# Side-chain replacements in a minibinder against a Bacillales amidohydrolase-related domain-containing protein

Target sequence: MAYIIENANILKRKELKTCSLFIQDNRIASIQSNFKYYRHIKMDLEPYIMTPSFVLLNSNIPLKNSFQDMKKWMIDYFLTKGSTTLFTYVQASFAEEIPDKINELKVALSSSPIDYLIGVKIPMRLITPSMIRKCKKEKVPAIFVDLDNPDELASVPWGWIREALFPYNCPLIPIFSSTEKKEAKAVLSKWLTIMEKEKIPALLEELEENIPLSATVLNKIGLFPHKGSLMNGTELSYNLYEKSREIINVDEAALFHYYGDRLAITVHKGKIVRSGKEVLFKPGYGEYVKVRTPSFFSL

Starting binder, 75 residues: SRRRRRARRFRNFILSLLQSIESTSTSPYVKLKASQLRGIVSRIVVDDDDDDDASESILRRLFIRVMDLLQEEER

The two are predicted to dock like this:
Amino acid sequence: MAYIIENANILKRKELKTCSLFIQDNRIASIQSNFKYYRHIKMDLEPYIMTPSFVLLNSNIPLKNSFQDMKKWMIDYFLTKGSTTLFTYVQASFAEEIPDKINELKVALSSSPIDYLIGVKIPMRLITPSMIRKCKKEKVPAIFVDLDNPDELASVPWGWIREALFPYNCPLIPIFSSTEKKEAKAVLSKWLTIMEKEKIPALLEELEENIPLSATVLNKIGLFPHKGSLMNGTELSYNLYEKSREIINVDEAALFHYYGDRLAITVHKGKIVRSGKEVLFKPGYGEYVKVRTPSFFSL
Amino acid sequence: SRRRRRARRFRNFILSLLQSIESTSTSPYVKLKASQLRGIVSRIVVDDDDDDDASESILRRLFIRVMDLLQEEER
């Protein structure tokens, strides 16, 4: 069964561009200026701004709490925010525990109403070729590196690390745990210099929690275009914000940060999960996202 | 006033979608359900009273049923 989304107002580089989407089997089959010669059900979205649903990083999952606490957390941090995908990570102290920790978290998230993917956080001493190869074998979308010993950062054998990451090339993502701003700036500057010099697939700054991941980040972790875009062949997962004259020259980040009160409708994989204040919590509707090609595009 | 305009705009959006479902669907069951929902939505009054939130809440729940009906059309 097919239908047409008409007059969707989609943000592209802070400009609203209007197009129509042909929907088939809860996926975007094609995008054109109009489908006026097609005889299908039409949903007119002219009153709204349409965004992809958001992917958020959150490392504070209440795993030891009741199902009701987990449900409230999913609603408060994701479903009411227009996010239908959770990016998180497990902490590993040695390579052999990675598969078990990922599987344990998958079990804990089995009732999730939203999709999820799981990276791995390691201390600096574990930045070794064998650890990287283990993460690659397990198709980990990103390796979070706790910068707990920054003086030793230059002594890591980065050439071997680069070779171990290739060809999968999931990104290294820095986590800085110091509260001292001056030290944090110096450590991140050193990280940036090494990552650029050694050509390591990496983020050059910390990834902020609980905000929409950019297309660049989504590509590096292997989610773009399947998450965070509205393109031919992608899932039908989107937000509708009420359009108004006040919403000009904004991007998706600004919509999220400043216009959350205008988020009217959220759809995940063609099914409505939020309508105004009404949240439809669908236990087990979310799926684990298996990443195959991190850093695939030249974004 | 902005809440009233929001609720009225959403009501009109739902009605337009239901009309398209009713006129386009090839399923007699889906056509009938769309007609019934359109009648219900048409009778919802959006005014300046303190009950604007109640009207909007009802419309939001009805839209969920409309989206479920659209999924039935896909079968």

The site consisted of target strands and adjoining loops. Binder helix 1 lay along target residues 40–48 and reached Glu242, while helix 3 faced Tyr3, Ile265, Ile272 and residues 275–280. All structures and outcomes were computed, and no binding was measured. Each variant was built on, and compared with, the best design so far, called the working design.

## 1. R60Q and L70K

Variant R60Q/L70K showed essentially no change in predicted affinity and was set aside. Binder Gln60 lacked the arginine's salt bridge to target Glu242 but still hydrogen-bonded to Ser275. Lys70, like leucine, lay against target Tyr3 and Ile41, presumably using its aliphatic stem.

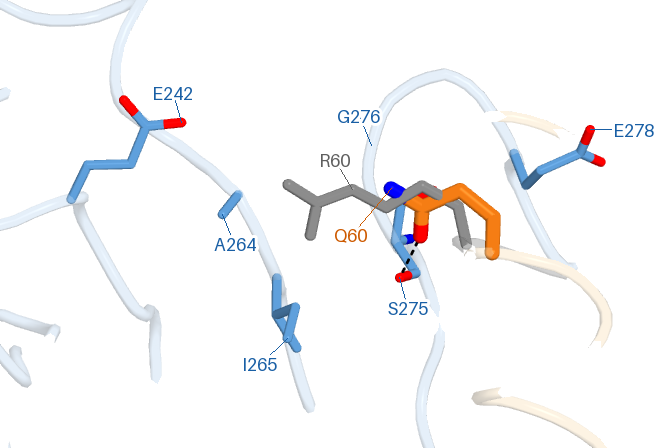
R60Q near target Glu242, Ser275 and Glu278, with the old side chain gray, the new one orange and target residues blue. Each close-up shows one of several predicted models, with close polar atoms joined by dashes; the text goes by what most predictions agree on, which may be fewer bonds.

## 2. R2E and M67H

With R2E and M67H, the predicted result was improved binding, and both were carried forward. Binder Arg2 had sat near the like-charged target Arg262, whereas Glu2 made no persistent contact. His67 preserved methionine's contacts with target Met43 and Ile272. Relief of repulsion may have helped, but neither replacement was tested alone.

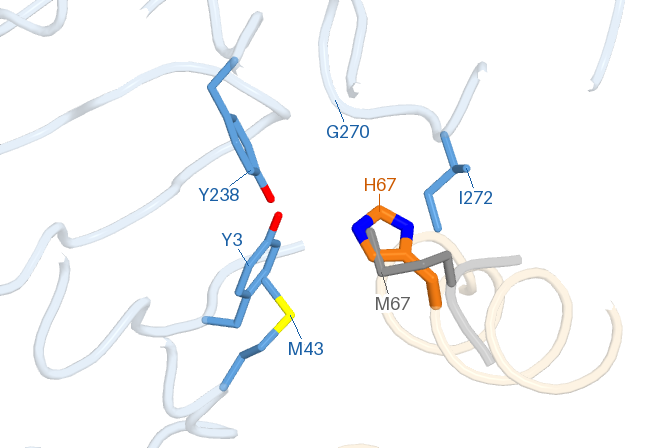
M67H near target Met43 and Ile272.

## 3. T24R

T24R raised predicted affinity and joined the working design. Binder Thr24 had rested against target Arg39, His40 and Ile41. Arginine contacted His40, Ile41 and Lys42 and hydrogen-bonded to the His40 backbone. That bond plausibly outweighed the nearby positive charge of Lys42.

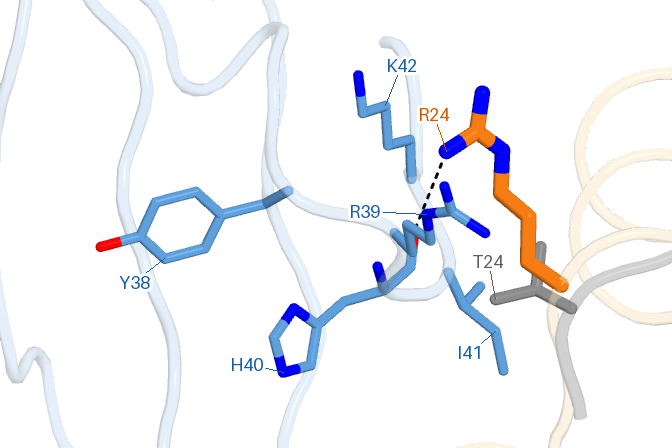
T24R beside target residues Tyr38 to Lys42.

## 4. D53Y and Q71T

The binder with D53Y and Q71T roughly matched the working design in predicted binding and was not kept. Tyr53 only grazed target Lys277, aspartate's former salt-bridge partner. Thr71 exchanged glutamine's hydrogen bonds to target Asn26 and the Gly270 backbone for one to Lys271, perhaps compensating.

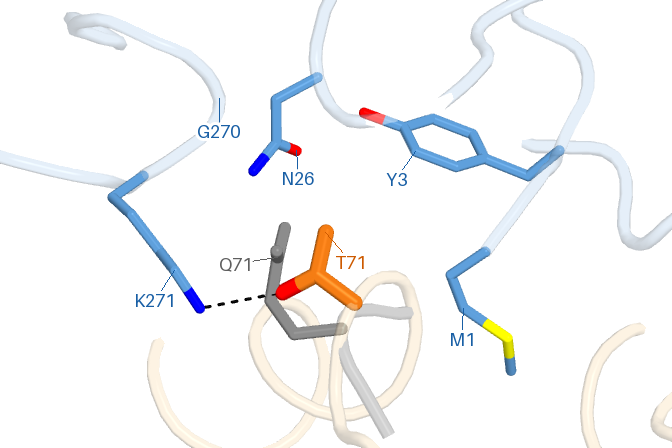
Q71T near target Asn26, Gly270 and Lys271.

## 5. E74M

Predicted binding worsened with E74M, which was discarded. Binder Glu74 had hydrogen-bonded to the backbone of target Met1, close to the like-charged Asp25. Methionine lost that bond while touching Met1, Tyr3, Asp25 and Asn26. A sizeable nonpolar group may suit this partly polar edge poorly.

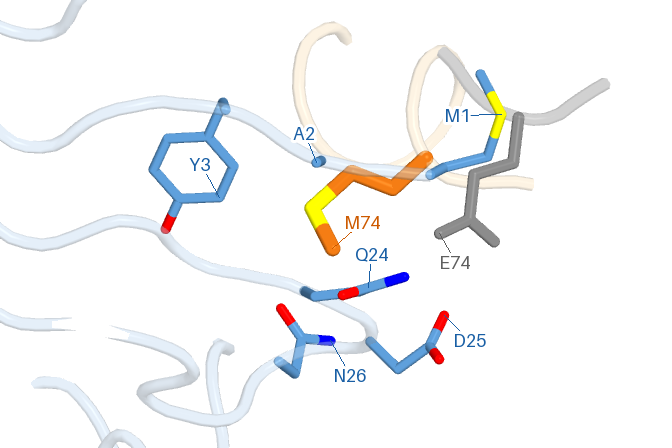
E74M near target Met1, Tyr3, Asp25 and Asn26.

## 6. F63M

Variant F63M gave about the same computed affinity, so Phe63 stayed. Both side chains nestled against target Ile265 and Ile272, suggesting that this patch needed hydrophobic bulk but not necessarily a ring.

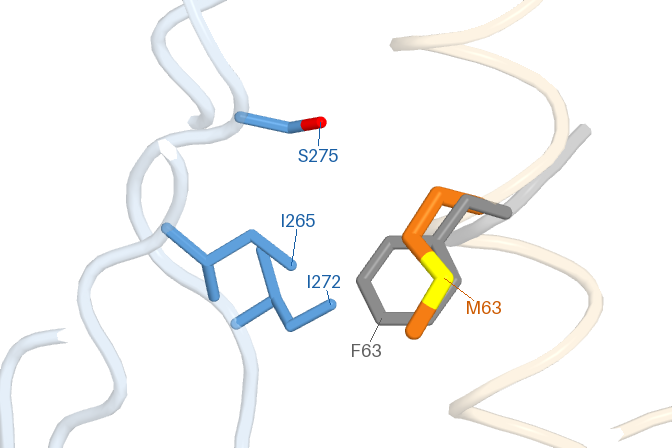
F63M near target Ile265 and Ile272.

## 7. F10W and L70I

Introducing F10W and L70I led to a predicted loss of binding, and neither was retained. Binder Trp10 pressed against target Ile265 and Ser275, which phenylalanine had only brushed. Ile70 kept target Tyr3 but lost Ile41. Either crowding by the larger ring or the altered branching at position 70 could have been responsible.

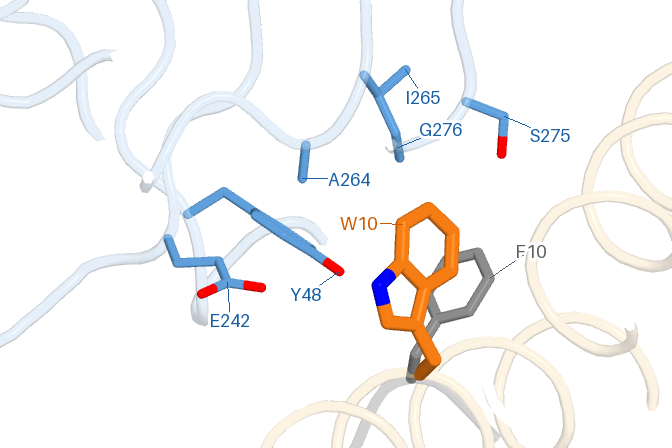
F10W near target Tyr48, Ile265 and Ser275.

## 8. F13H and S20Q

F13H with S20Q lowered predicted affinity sharply, and the pair was rejected. Binder Phe13 had covered target Met43, Leu45 and Tyr48, but the more polar histidine contacted only Asp44. Gln20 kept serine's hydrogen bond to the target Lys42 backbone and reached Ile41, while binder Arg24 switched its backbone partner from His40 to Arg39. Uncovering the hydrophobic patch seemed the likeliest cause, although it was not isolated.

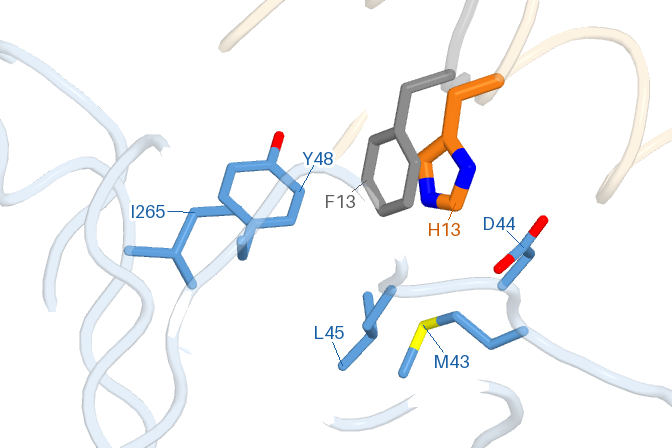
F13H near target Met43, Asp44, Leu45 and Tyr48.

## 9. R61V and E74Y

The binder with R61V and E74Y was predicted to underperform the working design and was dropped. Val61 still touched target Glu278 but could not form arginine's salt bridge. Tyr74 gave up the hydrogen bond to target Met1 and found no stable partner. Either change could have contributed.

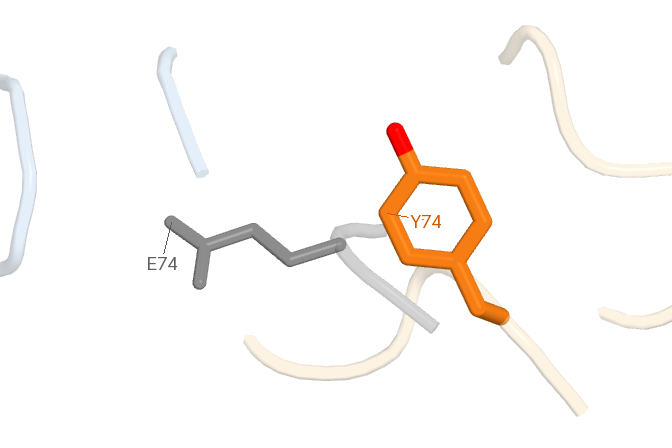
E74Y, with the old binder superimposed on the new pose and no target residue near enough to draw.

## 10. R6Y and R24I

Modelled binding weakened with R6Y and R24I, so both arginines stayed. Binder Tyr6 traded a salt bridge with target Glu242 for a hydrogen bond to Arg262. Ile24 touched target Arg39, His40 and Ile41, as threonine once had, without bonding to the backbone. This probably undid the benefit of T24R.

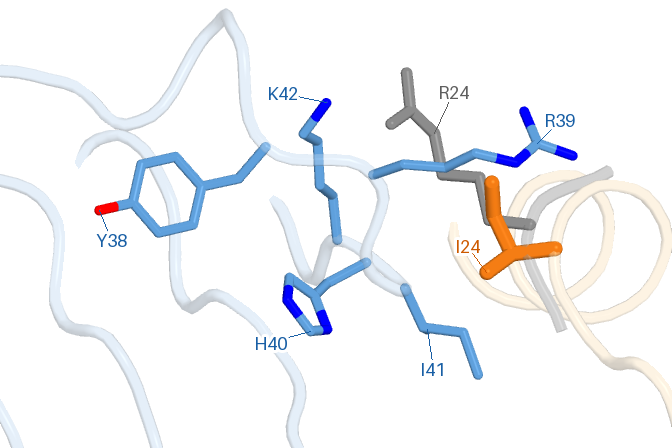
R24I beside target Arg39, His40 and Ile41.

## 11. S25W and I64Y

Variant S25W/I64Y lost predicted affinity and was not pursued. Binder Ser25 had scarcely reached the target, whereas tryptophan lay against Arg39 and His40 and formed a main-chain hydrogen bond with Arg39. Tyr64 kept isoleucine's contacts with target Ile272 and Leu280 and added backbone bonds to Ser275, Glu278 and Leu280. These gains did not explain the outcome, though binder Arg24 did lose its bond to His40.

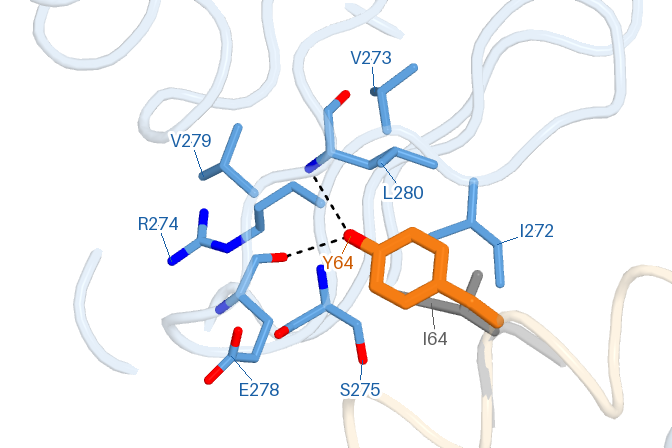
I64Y near target Ile272, Ser275, Glu278 and Leu280.

## 12. F13Y and L70F

With F13Y and L70F, the computed result was weaker binding, and both were discarded. Binder Tyr13 hydrogen-bonded to the target Asp44 backbone and touched Pro47 and Tyr48, leaving Met43 and Leu45. Phe70 added target Lys42 and Met43 to leucine's partners, while binder Ile21 lost Ile41. The larger side chains may have displaced helix 1.

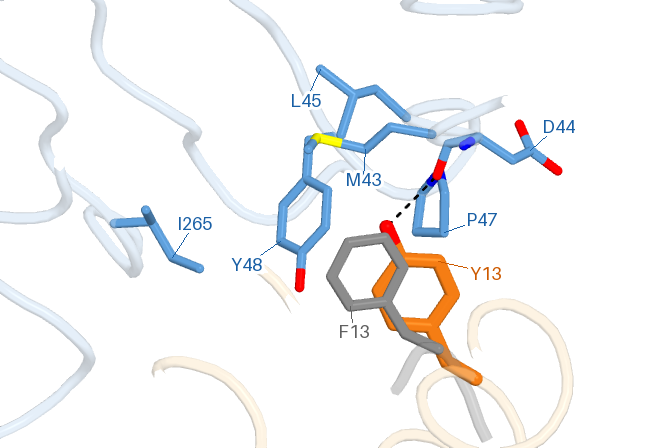
F13Y near target Met43, Asp44, Leu45, Pro47 and Tyr48.

## 13. I21M and L70N

I21M with L70N reduced predicted affinity, leaving the working design unchanged. Binder Met21 preserved isoleucine's contact with target Ile41, but Asn70 only skimmed Tyr3 and Ile41. Unlike leucine or lysine, asparagine probably offered too little aliphatic surface.

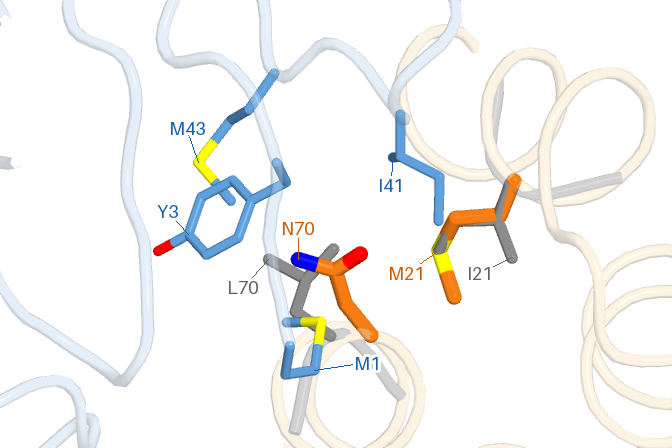
L70N and I21M, with target Met1, Tyr3, Ile41 and Met43.

## 14. V45L and D49P

The binder with V45L and D49P was about level with the working design in predicted binding and was set aside. Neither position, in a loop and in helix 3 respectively, engaged the target consistently before or after.

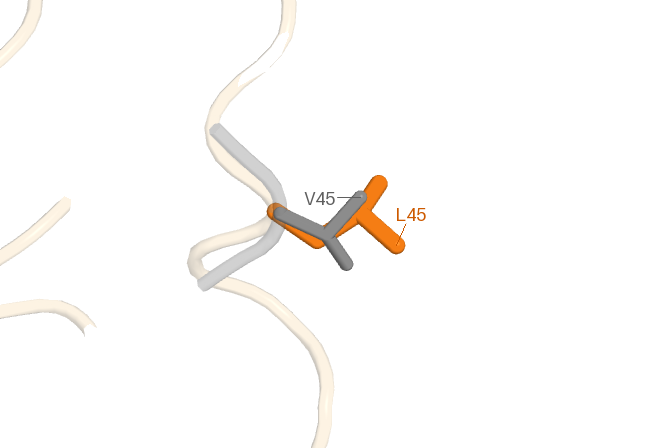
V45L, with no target residue near enough to draw.

## 15. R24H and R61H

Predicted binding declined with R24H and R61H, and neither was kept. Binder His24 stayed against the target loop but lost the His40 backbone bond. His61 hardly reached target Glu278 and made no salt bridge. Histidine was plausibly too short to stand in for arginine at one or both positions.

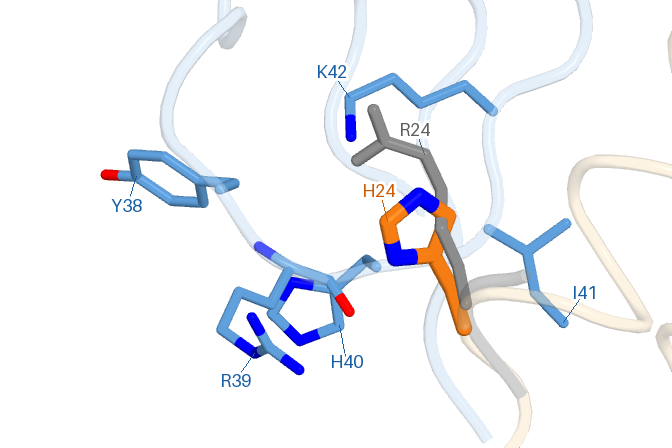
R24H beside target Arg39, His40 and Ile41.

## 16. H67S

Variant H67S had lower computed affinity, so His67 remained. Histidine had spanned target Met43 and Ile272, while serine reached only Ile272. The position appeared to need more bulk, which both methionine and histidine had supplied.

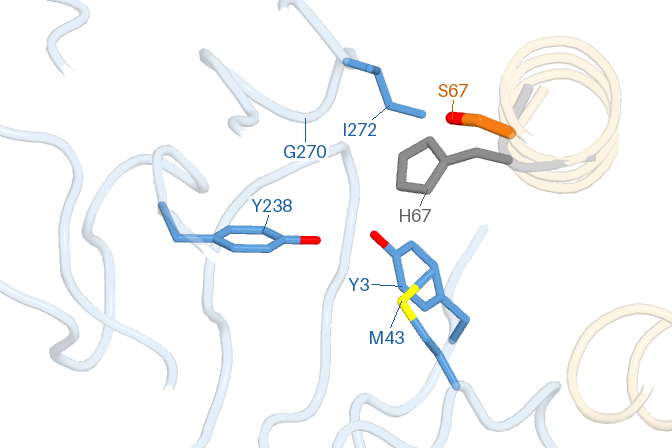
H67S near target Met43 and Ile272.

## 17. R60H and E74G

R60H and E74G together produced a predicted improvement in binding and were adopted. Binder His60 maintained the hydrogen bond to target Ser275, lost contact with Glu278 and gained a bond to the Gly276 backbone. Gly74 gave up the contacts with target Met1 but removed the negative charge near Asp25. The new bond or the reduced repulsion could each have helped. Binder Arg6 also lost its salt bridge to Glu242.

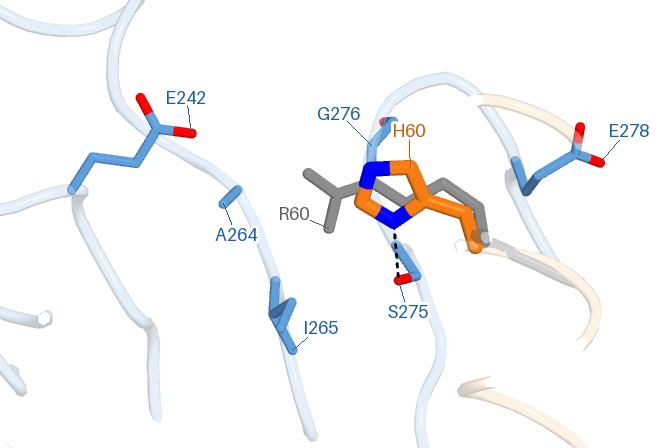
R60H near target Ser275, Gly276 and Glu278.

## Final design and the target's preferences

The best design carried R2E, T24R, R60H, M67H and E74G. It was predicted to bind far better than the starting binder, with a confidently modelled interface.

Final sequence: SERRRRARRFRNFILSLLQSIESRSTSPYVKLKASQLRGIVSRIVVDDDDDDDASESILHRLFIRVHDLLQEEGR

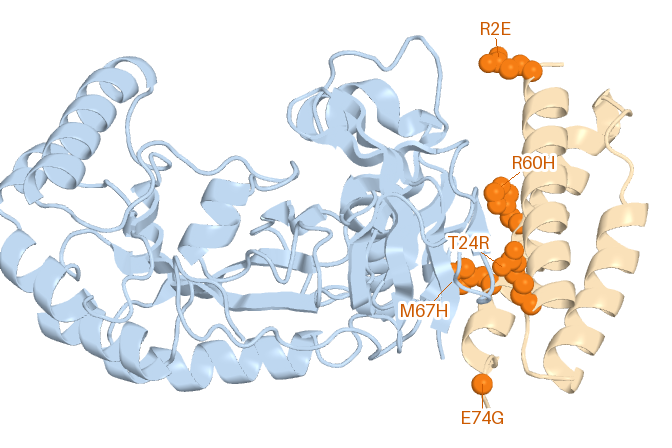
The final complex, with the target pale blue, the binder pale orange and side chains that differ from the start as orange spheres.

The predictions favored a hydrophobic center. Binder Phe13 covered target Met43, Leu45 and Tyr48, flanked by Leu17 on Met43 and Ile21 on Ile41. Phenylalanine or methionine at binder position 63 suited target Ile265 and Ile272, with Ile64 and a side chain larger than serine at 67 also covering Ile272. Target Tyr3 and Ile41 appeared to prefer leucine or a similarly extended aliphatic chain at binder position 70.

Around this center, the predictions favored polar side chains that reached the target backbone: binder Ser20 to Lys42, Arg24 to Tyr38 and His40, and His60 to Gly276. Binder Arg61 supplied a salt bridge to target Glu278.

Features to avoid, on these predictions, were polar rings at binder position 13, shorter substitutes for Arg24 or Arg61, serine at 67, bulky hydrophobic residues at 74 and possibly like charges facing target Arg262 or Asp25. Much of this rested on paired replacements and remains tentative. Added contacts alone were an unreliable guide to predicted affinity.